Designing a minibinder against a Legionellales methylated-DNA--[protein]-cysteine S-methyltransferase

An arginine on a target helix, held between two aspartates and a tryptophan of the binder, is the most distinctive residue of this site. The target is the methylated-DNA--[protein]-cysteine S-methyltransferase of a Legionellales bacterium, and the binder has 85 residues. All structures and binding changes here are computed predictions, unconfirmed by measurement.

Target sequence: MLNYSIISSPIGKLCVVKSNKGVRRILFANNYTFETYLQNNFPHEKIVKNNFELKKVSNQIHEYFDLSRKEFSLDIDIQLSSFYITALTKVIEIPYGETSSYKSIAIKTGNPNASRAVGNANANNPLPIIIPCHRVIANDGSIGGYGGGLQTKRFLLELEGSL

Starting binder: VLEVLGIKLTYDERRALLKEVADELEMRLVELEEAIDDADDEAEKAALDEEWDEAAEEFNTFNQLIQSDNYEAAVKFALDYRARQ

Backbone model:
Amino acid sequence: MLNYSIISSPIGKLCVVKSNKGVRRILFANNYTFETYLQNNFPHEKIVKNNFELKKVSNQIHEYFDLSRKEFSLDIDIQLSSFYITALTKVIEIPYGETSSYKSIAIKTGNPNASRAVGNANANNPLPIIIPCHRVIANDGSIGGYGGGLQTKRFLLELEGSL
Amino acid sequence: VLEVLGIKLTYDERRALLKEVADELEMRLVELEEAIDDADDEAEKAALDEEWDEAAEEFNTFNQLIQSDNYEAAVKFALDYRARQ
């Protein structure tokens, strides 16, 4: 069973999804309703809107956007490959207001030639904002891609004072 | 027990199969990127780059099935992948 809540933010509405083990998804607004998206993406799960169950998650996201929180204290429930987990674990370690390069993350995974694979892991990050893939930029200082779009990535970097 | 393509899998067997295939697909991306970096010939590099894109699309499709708990489709994908190897 999954619980979800829809929250407002400066980057638009976000849908946060939680299992009994932790945060499972953060979704950016798109052309579909969040309910339609969840039904299509979790066809074998019971999915219930429950603002109370998501209160801790939504509060921390609001605190992040109002500049009173720089680190998250939330359990996460993600199912990823070994490299994917390793890469995103190194991304979590990037401090608020700092950036790292795809190359630097690849080196930290023990796969120094895997910068594109790190980029692919970032593009498929199930928990944007909480796992701060927006803090990973190209080695030449250019922003690179982002699953929520470049405008959102720029906003998050500017919010944190790193751009 | 899940049965796909005439194969019955326990929960643990299903999880192991999905993880093994996910790991193989993603490591293929890492290996292809290394091969691209090592290639000197532009035609070889372009062919490897196209192969990387195809491998990434294959991995991302599979990962989406796993992450959406579509275990029957994910197991079918994994078994089809194994049959091609």

The binder's first helix runs past target Ser81 to Tyr84 and Asn113 to Ala117. Its second helix reaches from target Arg116 to Asn41, and the following loop meets target Arg24, His44 and Glu45. Every mutation is in the binder, and each mutant is compared with the parent sequence, the best design up to that point.

The first mutant is Asp49→Glu, in the second helix, where the aspartate forms a salt bridge with target Arg116. It ranks worse. No reliable binding pose emerges, so the cause is uncertain, but with the charge unchanged, the extra length may misplace the carboxylate.

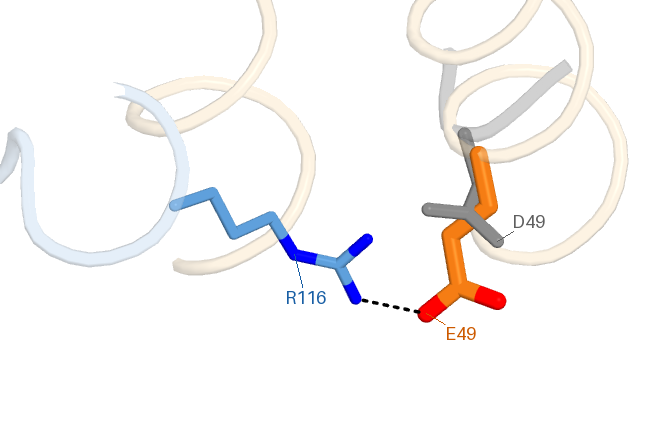
Asp49→Glu beside target Arg116, with the old side chain in gray, the new one in orange and target residues in blue. Here and below, any dashes link polar atoms that lie close in one sampled model; the text goes by what most predictions agree on, which may be fewer bonds.

Ile66→Leu/Gln67→Trp/Asn70→Asp alters the end of that helix and the loop. Ile66 rests against target Gln79, Gln67 grazes several target residues including Arg25 and Pro126, and Asn70 hydrogen-bonds to target His44. The combination is predicted to be damaging. The complex cannot be modelled reliably, and although tryptophan may be too bulky here, no single mutation can be blamed.

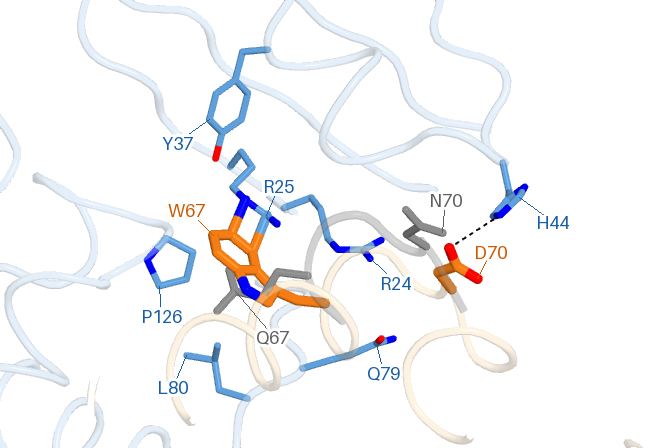
Gln67→Trp and Asn70→Asp with target Arg24, Arg25, His44, Gln79 and Pro126.

Glu26→Lys reverses a charge in the first helix. The glutamate lies against target Ser81, Phe83 and Tyr84, hydrogen-bonding to Ser81 and the Tyr84 backbone. This mutant ranks far worse and yields no dependable pose. Backbone NH groups at the start of a helix welcome a carboxylate, and lysine, which cannot accept their hydrogen bonds, is probably a poor match.

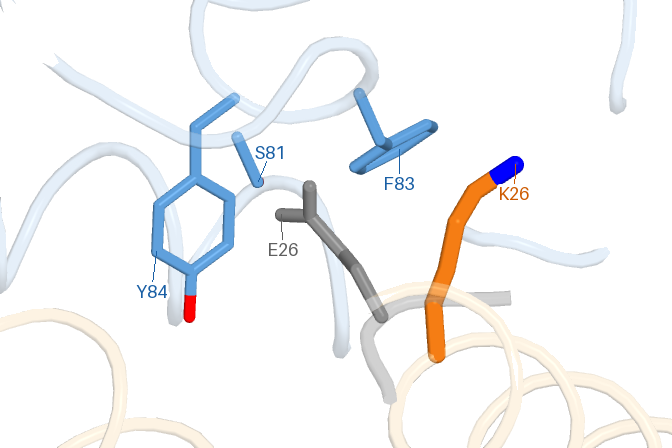
Glu26→Lys with target Ser81, Phe83 and Tyr84.

Ser68→Asn replaces a serine at the end of the second helix that hydrogen-bonds to the backbone of target Asn41. The mutation is predicted to be advantageous and enters the parent sequence. Asn68 hydrogen-bonds to target Arg25 and Asn41 and nestles against Asn41 and Phe42. Its amide, both donor and acceptor, seems to span a gap that serine is too short to bridge.

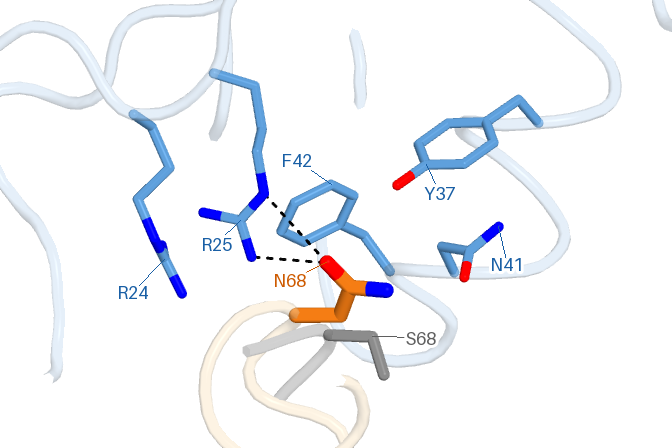
Ser68→Asn with target Arg25, Asn41 and Phe42.

Next door, Gln67→Thr shortens a residue that now hydrogen-bonds to target Tyr84, touches Pro126, and bonds through its own backbone to Arg24 and Arg25. The mutant ranks worse. Threonine keeps the backbone bonds and adds a bond to Arg25, but no longer reaches Tyr84 or Pro126. A short, β-branched side chain may fill this space poorly and suit the helix less well.

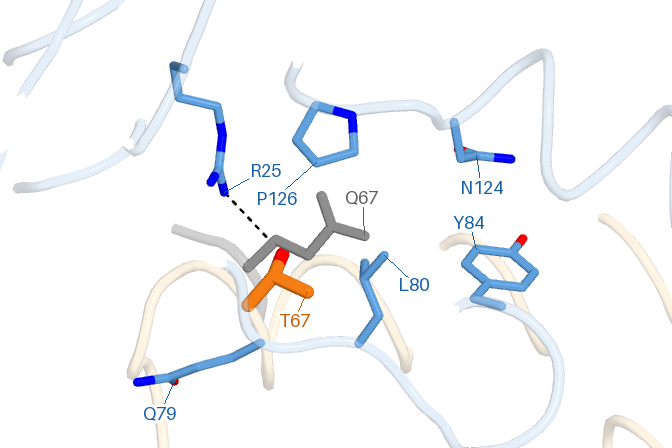
Gln67→Thr with target Arg25, Tyr84, Asn124 and Pro126.

Asn60→Tyr puts a ring in the middle of the second helix, where the asparagine hydrogen-bonds to target Asn120 and Asn124. It is predicted to be severely damaging. With no trustworthy pose to inspect, the likely explanation is that tyrosine both disrupts the pairing of amides and crowds the target helix.

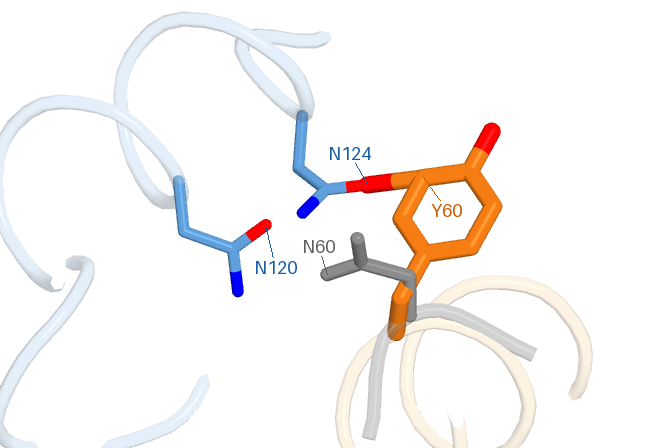
Asn60→Tyr facing target Asn120 and Asn124.

Glu26→Pro/Asn63→Leu/Glu72→Lys touches all three helices. Glu26 hydrogen-bonds to target Ser81 and the backbone of Phe83 and Tyr84, while Asn63 only brushes target Tyr84 and Asn124, and Glu72 His44. The mutant ranks worse. Pro26 retains only contact with Phe83, Leu63 meets Tyr84, Lys72 has no lasting partner, and binder Lys19 loses its bond to target Ser82. Proline is the main suspect, since it removes the carboxylate and can distort a helix, but it is not tested alone.

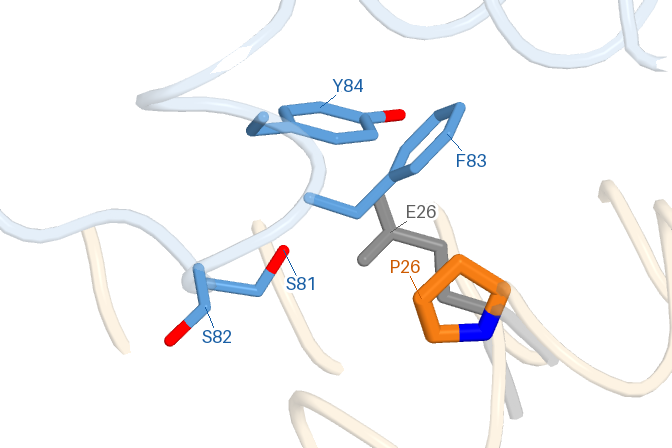
Glu26→Pro with target Ser81, Ser82, Phe83 and Tyr84.

Asn68→Lys exchanges the amide that bonds to target Arg25 and Asn41 for a long, positive side chain. The prediction is that this is damaging. Lysine still leans on Asn41 but loses the hydrogen bonds and the contact with target Phe42. It cannot accept a bond from Arg25, and their like charges may repel.

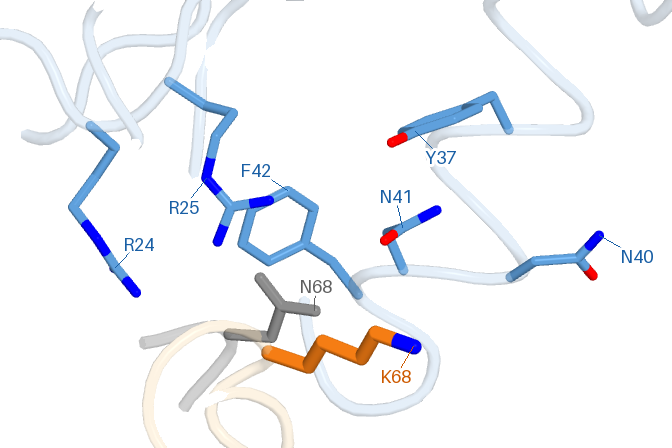
Asn68→Lys with target Arg24, Arg25, Asn41 and Phe42.

In Lys19→Arg/Phe59→Met, the lysine being replaced hydrogen-bonds to target Ser82 and the phenylalanine sits against target Ser81. The pair ranks worse. Arg19 only skims Ser82, and Met59 contacts target Tyr84 instead of Ser81. Either the lost bond or the lost ring could be responsible.

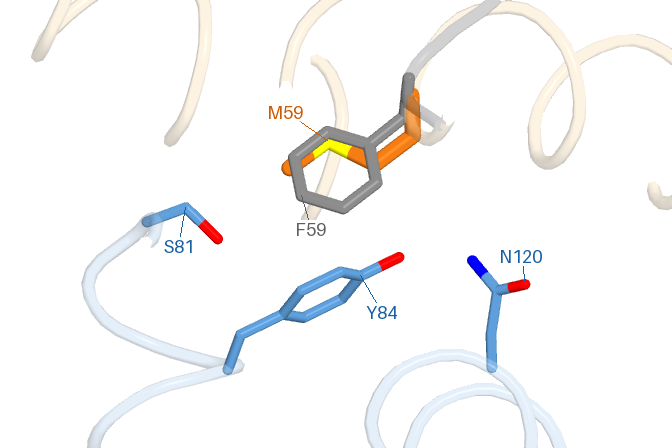
Phe59→Met with target Ser81, Tyr84 and Asn120.

Glu33→Asp shortens a first-helix residue that lies along target Asn113 to Arg116 and hydrogen-bonds to the backbone of Ser115, Arg116 and Ala117. This is predicted to be advantageous, and the mutant becomes the parent sequence. Aspartate keeps the bonds to Arg116 and Ala117, while binder Val30 gains contact with target Phe83 and Asn111. The shorter acid may let the helix settle closer, though its own reduced contacts do not explain the gain.

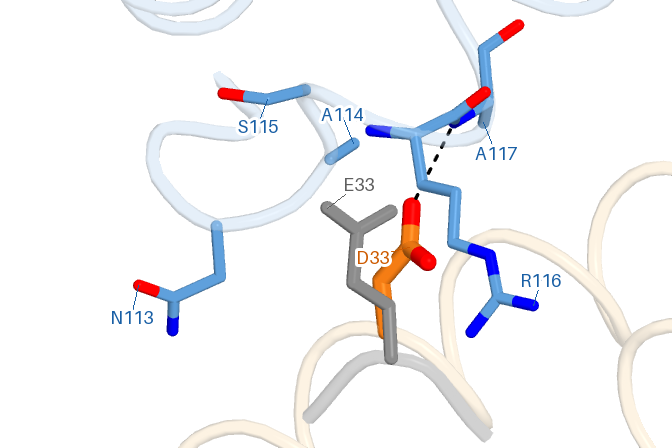
Glu33→Asp with target Asn113 through Ala117.

Trp52→Phe trims the second-helix ring that lies against target Arg116 and Asn120. The mutant ranks worse. Phenylalanine still meets Arg116 and touches target Ala117 in place of Asn120. The broader, electron-rich indole is probably a better surface for the arginine.

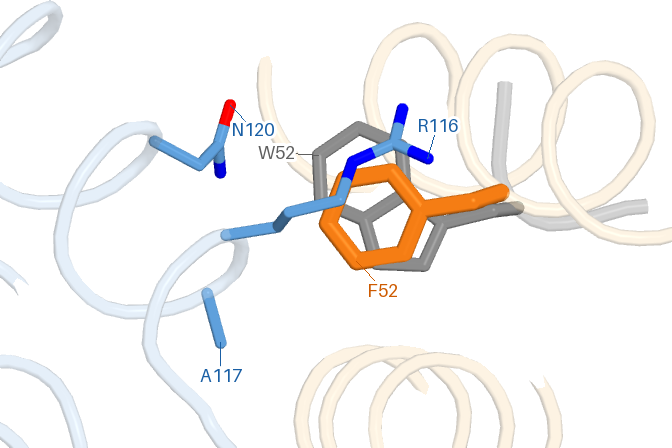
Trp52→Phe with target Arg116, Ala117 and Asn120.

Arg15→Gln/Asp33→Glu/Asn63→Ala changes an arginine with no consistent partner, the aspartate bonded to the backbone of target Arg116 and Ala117, and an asparagine that grazes target Gln79 and Tyr84. It ranks better, and all three mutations are carried forward. Gln15 hydrogen-bonds to target Gln79, Glu33 regains its bond to Ser115, and Ala63 and binder Phe59 settle against target Leu80. Alanine may allow a closer fit, but its share is unknown. Since aspartate at 33 ranked better on its own, the return to glutamate need not be helping.

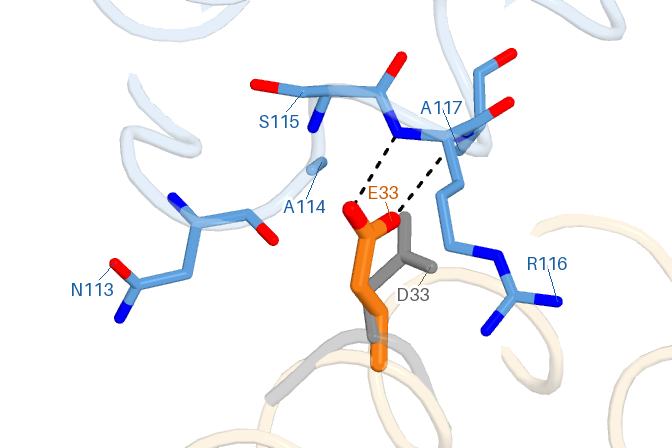
Asp33→Glu with target Asn113 through Ala117.

Tyr71→Arg changes a third-helix residue that has no persistent contact with the target. It is predicted to be damaging. The arginine hardly reaches target His44 and Glu45, while binder Asp69 loses its salt bridge to target Arg24 and Asn70 its bond to His44. The tyrosine may support the loop from within the binder.

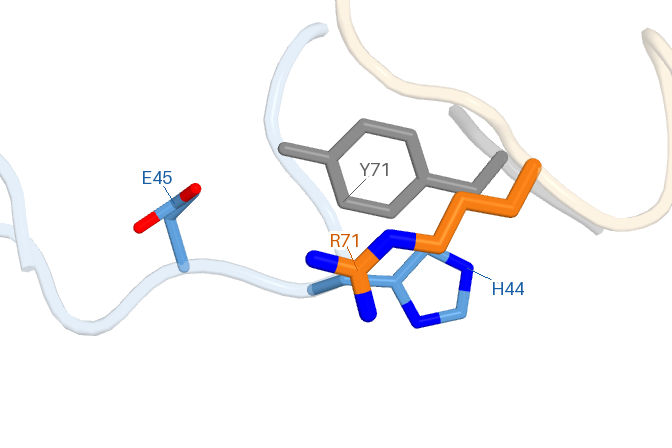
Tyr71→Arg near target His44 and Glu45.

Gln15→Asn shortens the first-helix amide that hydrogen-bonds to target Gln79. The mutation is predicted to be tolerated, ranking about level, and the parent sequence keeps glutamine. Asparagine makes no lasting contact, which suggests that this peripheral bond contributes little.

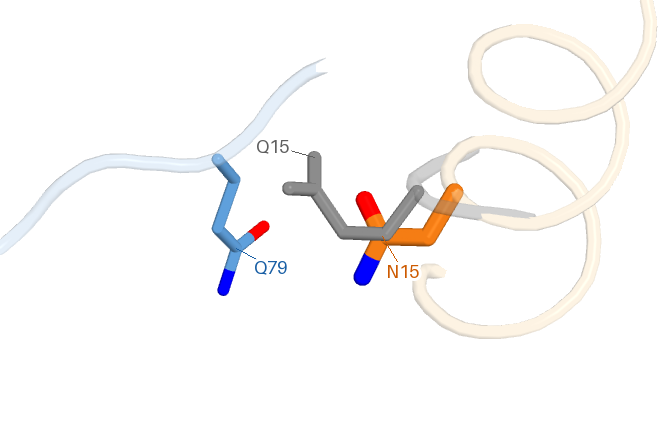
Gln15→Asn near target Gln79.

Val30→Leu/Gln67→Leu replaces a valine touching target Ala114 and a glutamine that now hydrogen-bonds to target Tyr84 and the Asn124 backbone. The mutant ranks better and becomes the parent sequence. Leu30 lies against target Phe83, Leu67 lightly touches target residues including Phe42, Ile78 and Tyr84, and binder Gln64 gains a bond to target Asn124. Added nonpolar contact and leucine's preference for helices could both help, though neither mutation is isolated. The bonds from Gln67 appear dispensable, so threonine's earlier cost may have been one of shape.

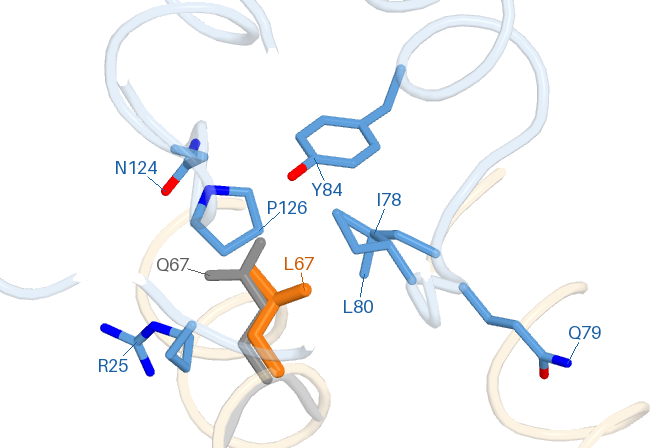
Gln67→Leu with target Arg25, Ile78, Leu80, Tyr84 and Asn124.

Asp69→Leu removes a loop charge that pairs with target Arg24, touches Phe42, and sits close to the like-charged Glu45. It ranks worse. Leucine contacts Arg24 and Glu45 without a salt bridge, and binder Tyr11 gains a bond to target Lys21. The attraction to Arg24 apparently outweighs any repulsion from Glu45.

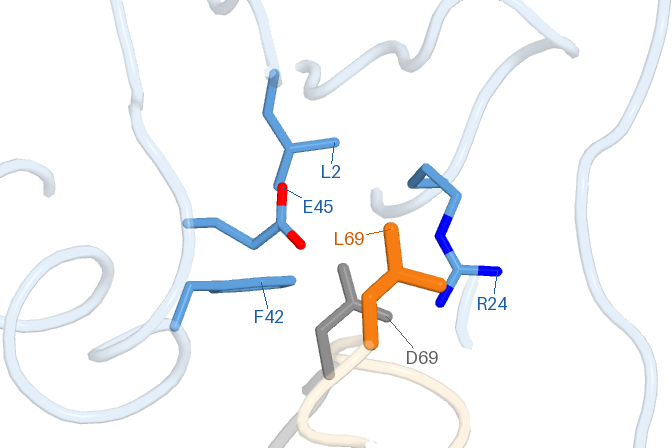
Asp69→Leu with target Arg24, Phe42 and Glu45.

Gln15→Leu/Trp52→Asp/Ala63→Ile alters the residues that meet target Gln79, Arg116 and Leu80, respectively. The combination is predicted to be highly damaging. No credible pose is found. Losing the indole is a plausible cause, given that even phenylalanine ranks worse, but aspartate also crowds the binder's acids at 49 and 53, and isoleucine may be too large at 63.

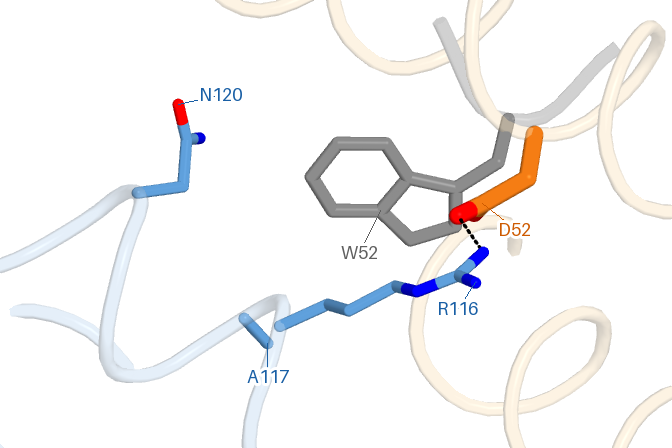
Trp52→Asp with target Arg116, Ala117 and Asn120.

The best design overall is the Val30→Leu/Gln67→Leu mutant, which differs from the start by Arg15→Gln/Val30→Leu/Asn63→Ala/Gln67→Leu/Ser68→Asn. It ranks far better than the starting binder, and its interface is predicted with confidence.

Final binder: VLEVLGIKLTYDERQALLKEVADELEMRLLELEEAIDDADDEAEKAALDEEWDEAAEEFNTFAQLILNDNYEAAVKFALDYRARQ

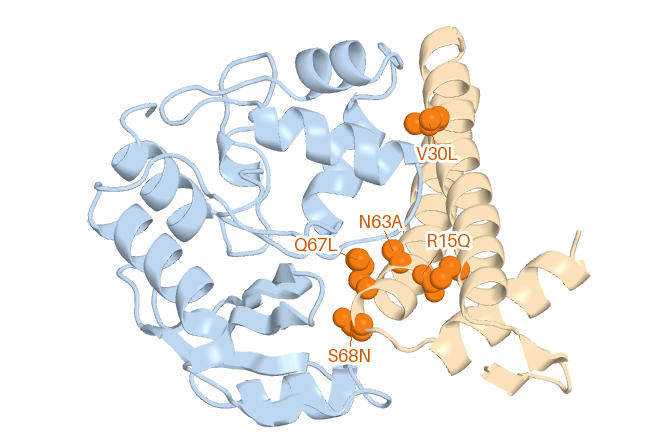
The final complex, with the target in pale blue, the binder in pale orange and side chains that differ from the start as orange spheres.

Against this target, the predictions favor acids facing exposed backbone at the starts of helices: binder Glu26 at target Ser81 to Tyr84, and Asp or Glu at 33 beside target Ser115 to Ala117. Target Arg116 is best served by Trp52 and the short acid Asp49, with Asp53 also pairing throughout. Compact amides suit the polar patches, with binder Asn60 facing target Asn120 and Asn124, and binder Asn68 facing target Arg25 and Asn41. The loop is favored with Asp69 against target Arg24 and Tyr71 just beyond it.

With less certainty, because they are changed only in combination, the predictions favor binder Leu30 on target Phe83, Phe59 and Ala63 on target Leu80, Leu67 nearby, and Lys19 at target Ser82. Position 15 accepts either amide. They disfavor lysine at 26 or 68, a large ring at 60, a longer acid at 49, a smaller ring at 52, threonine at 67, leucine at 69 and arginine at 71.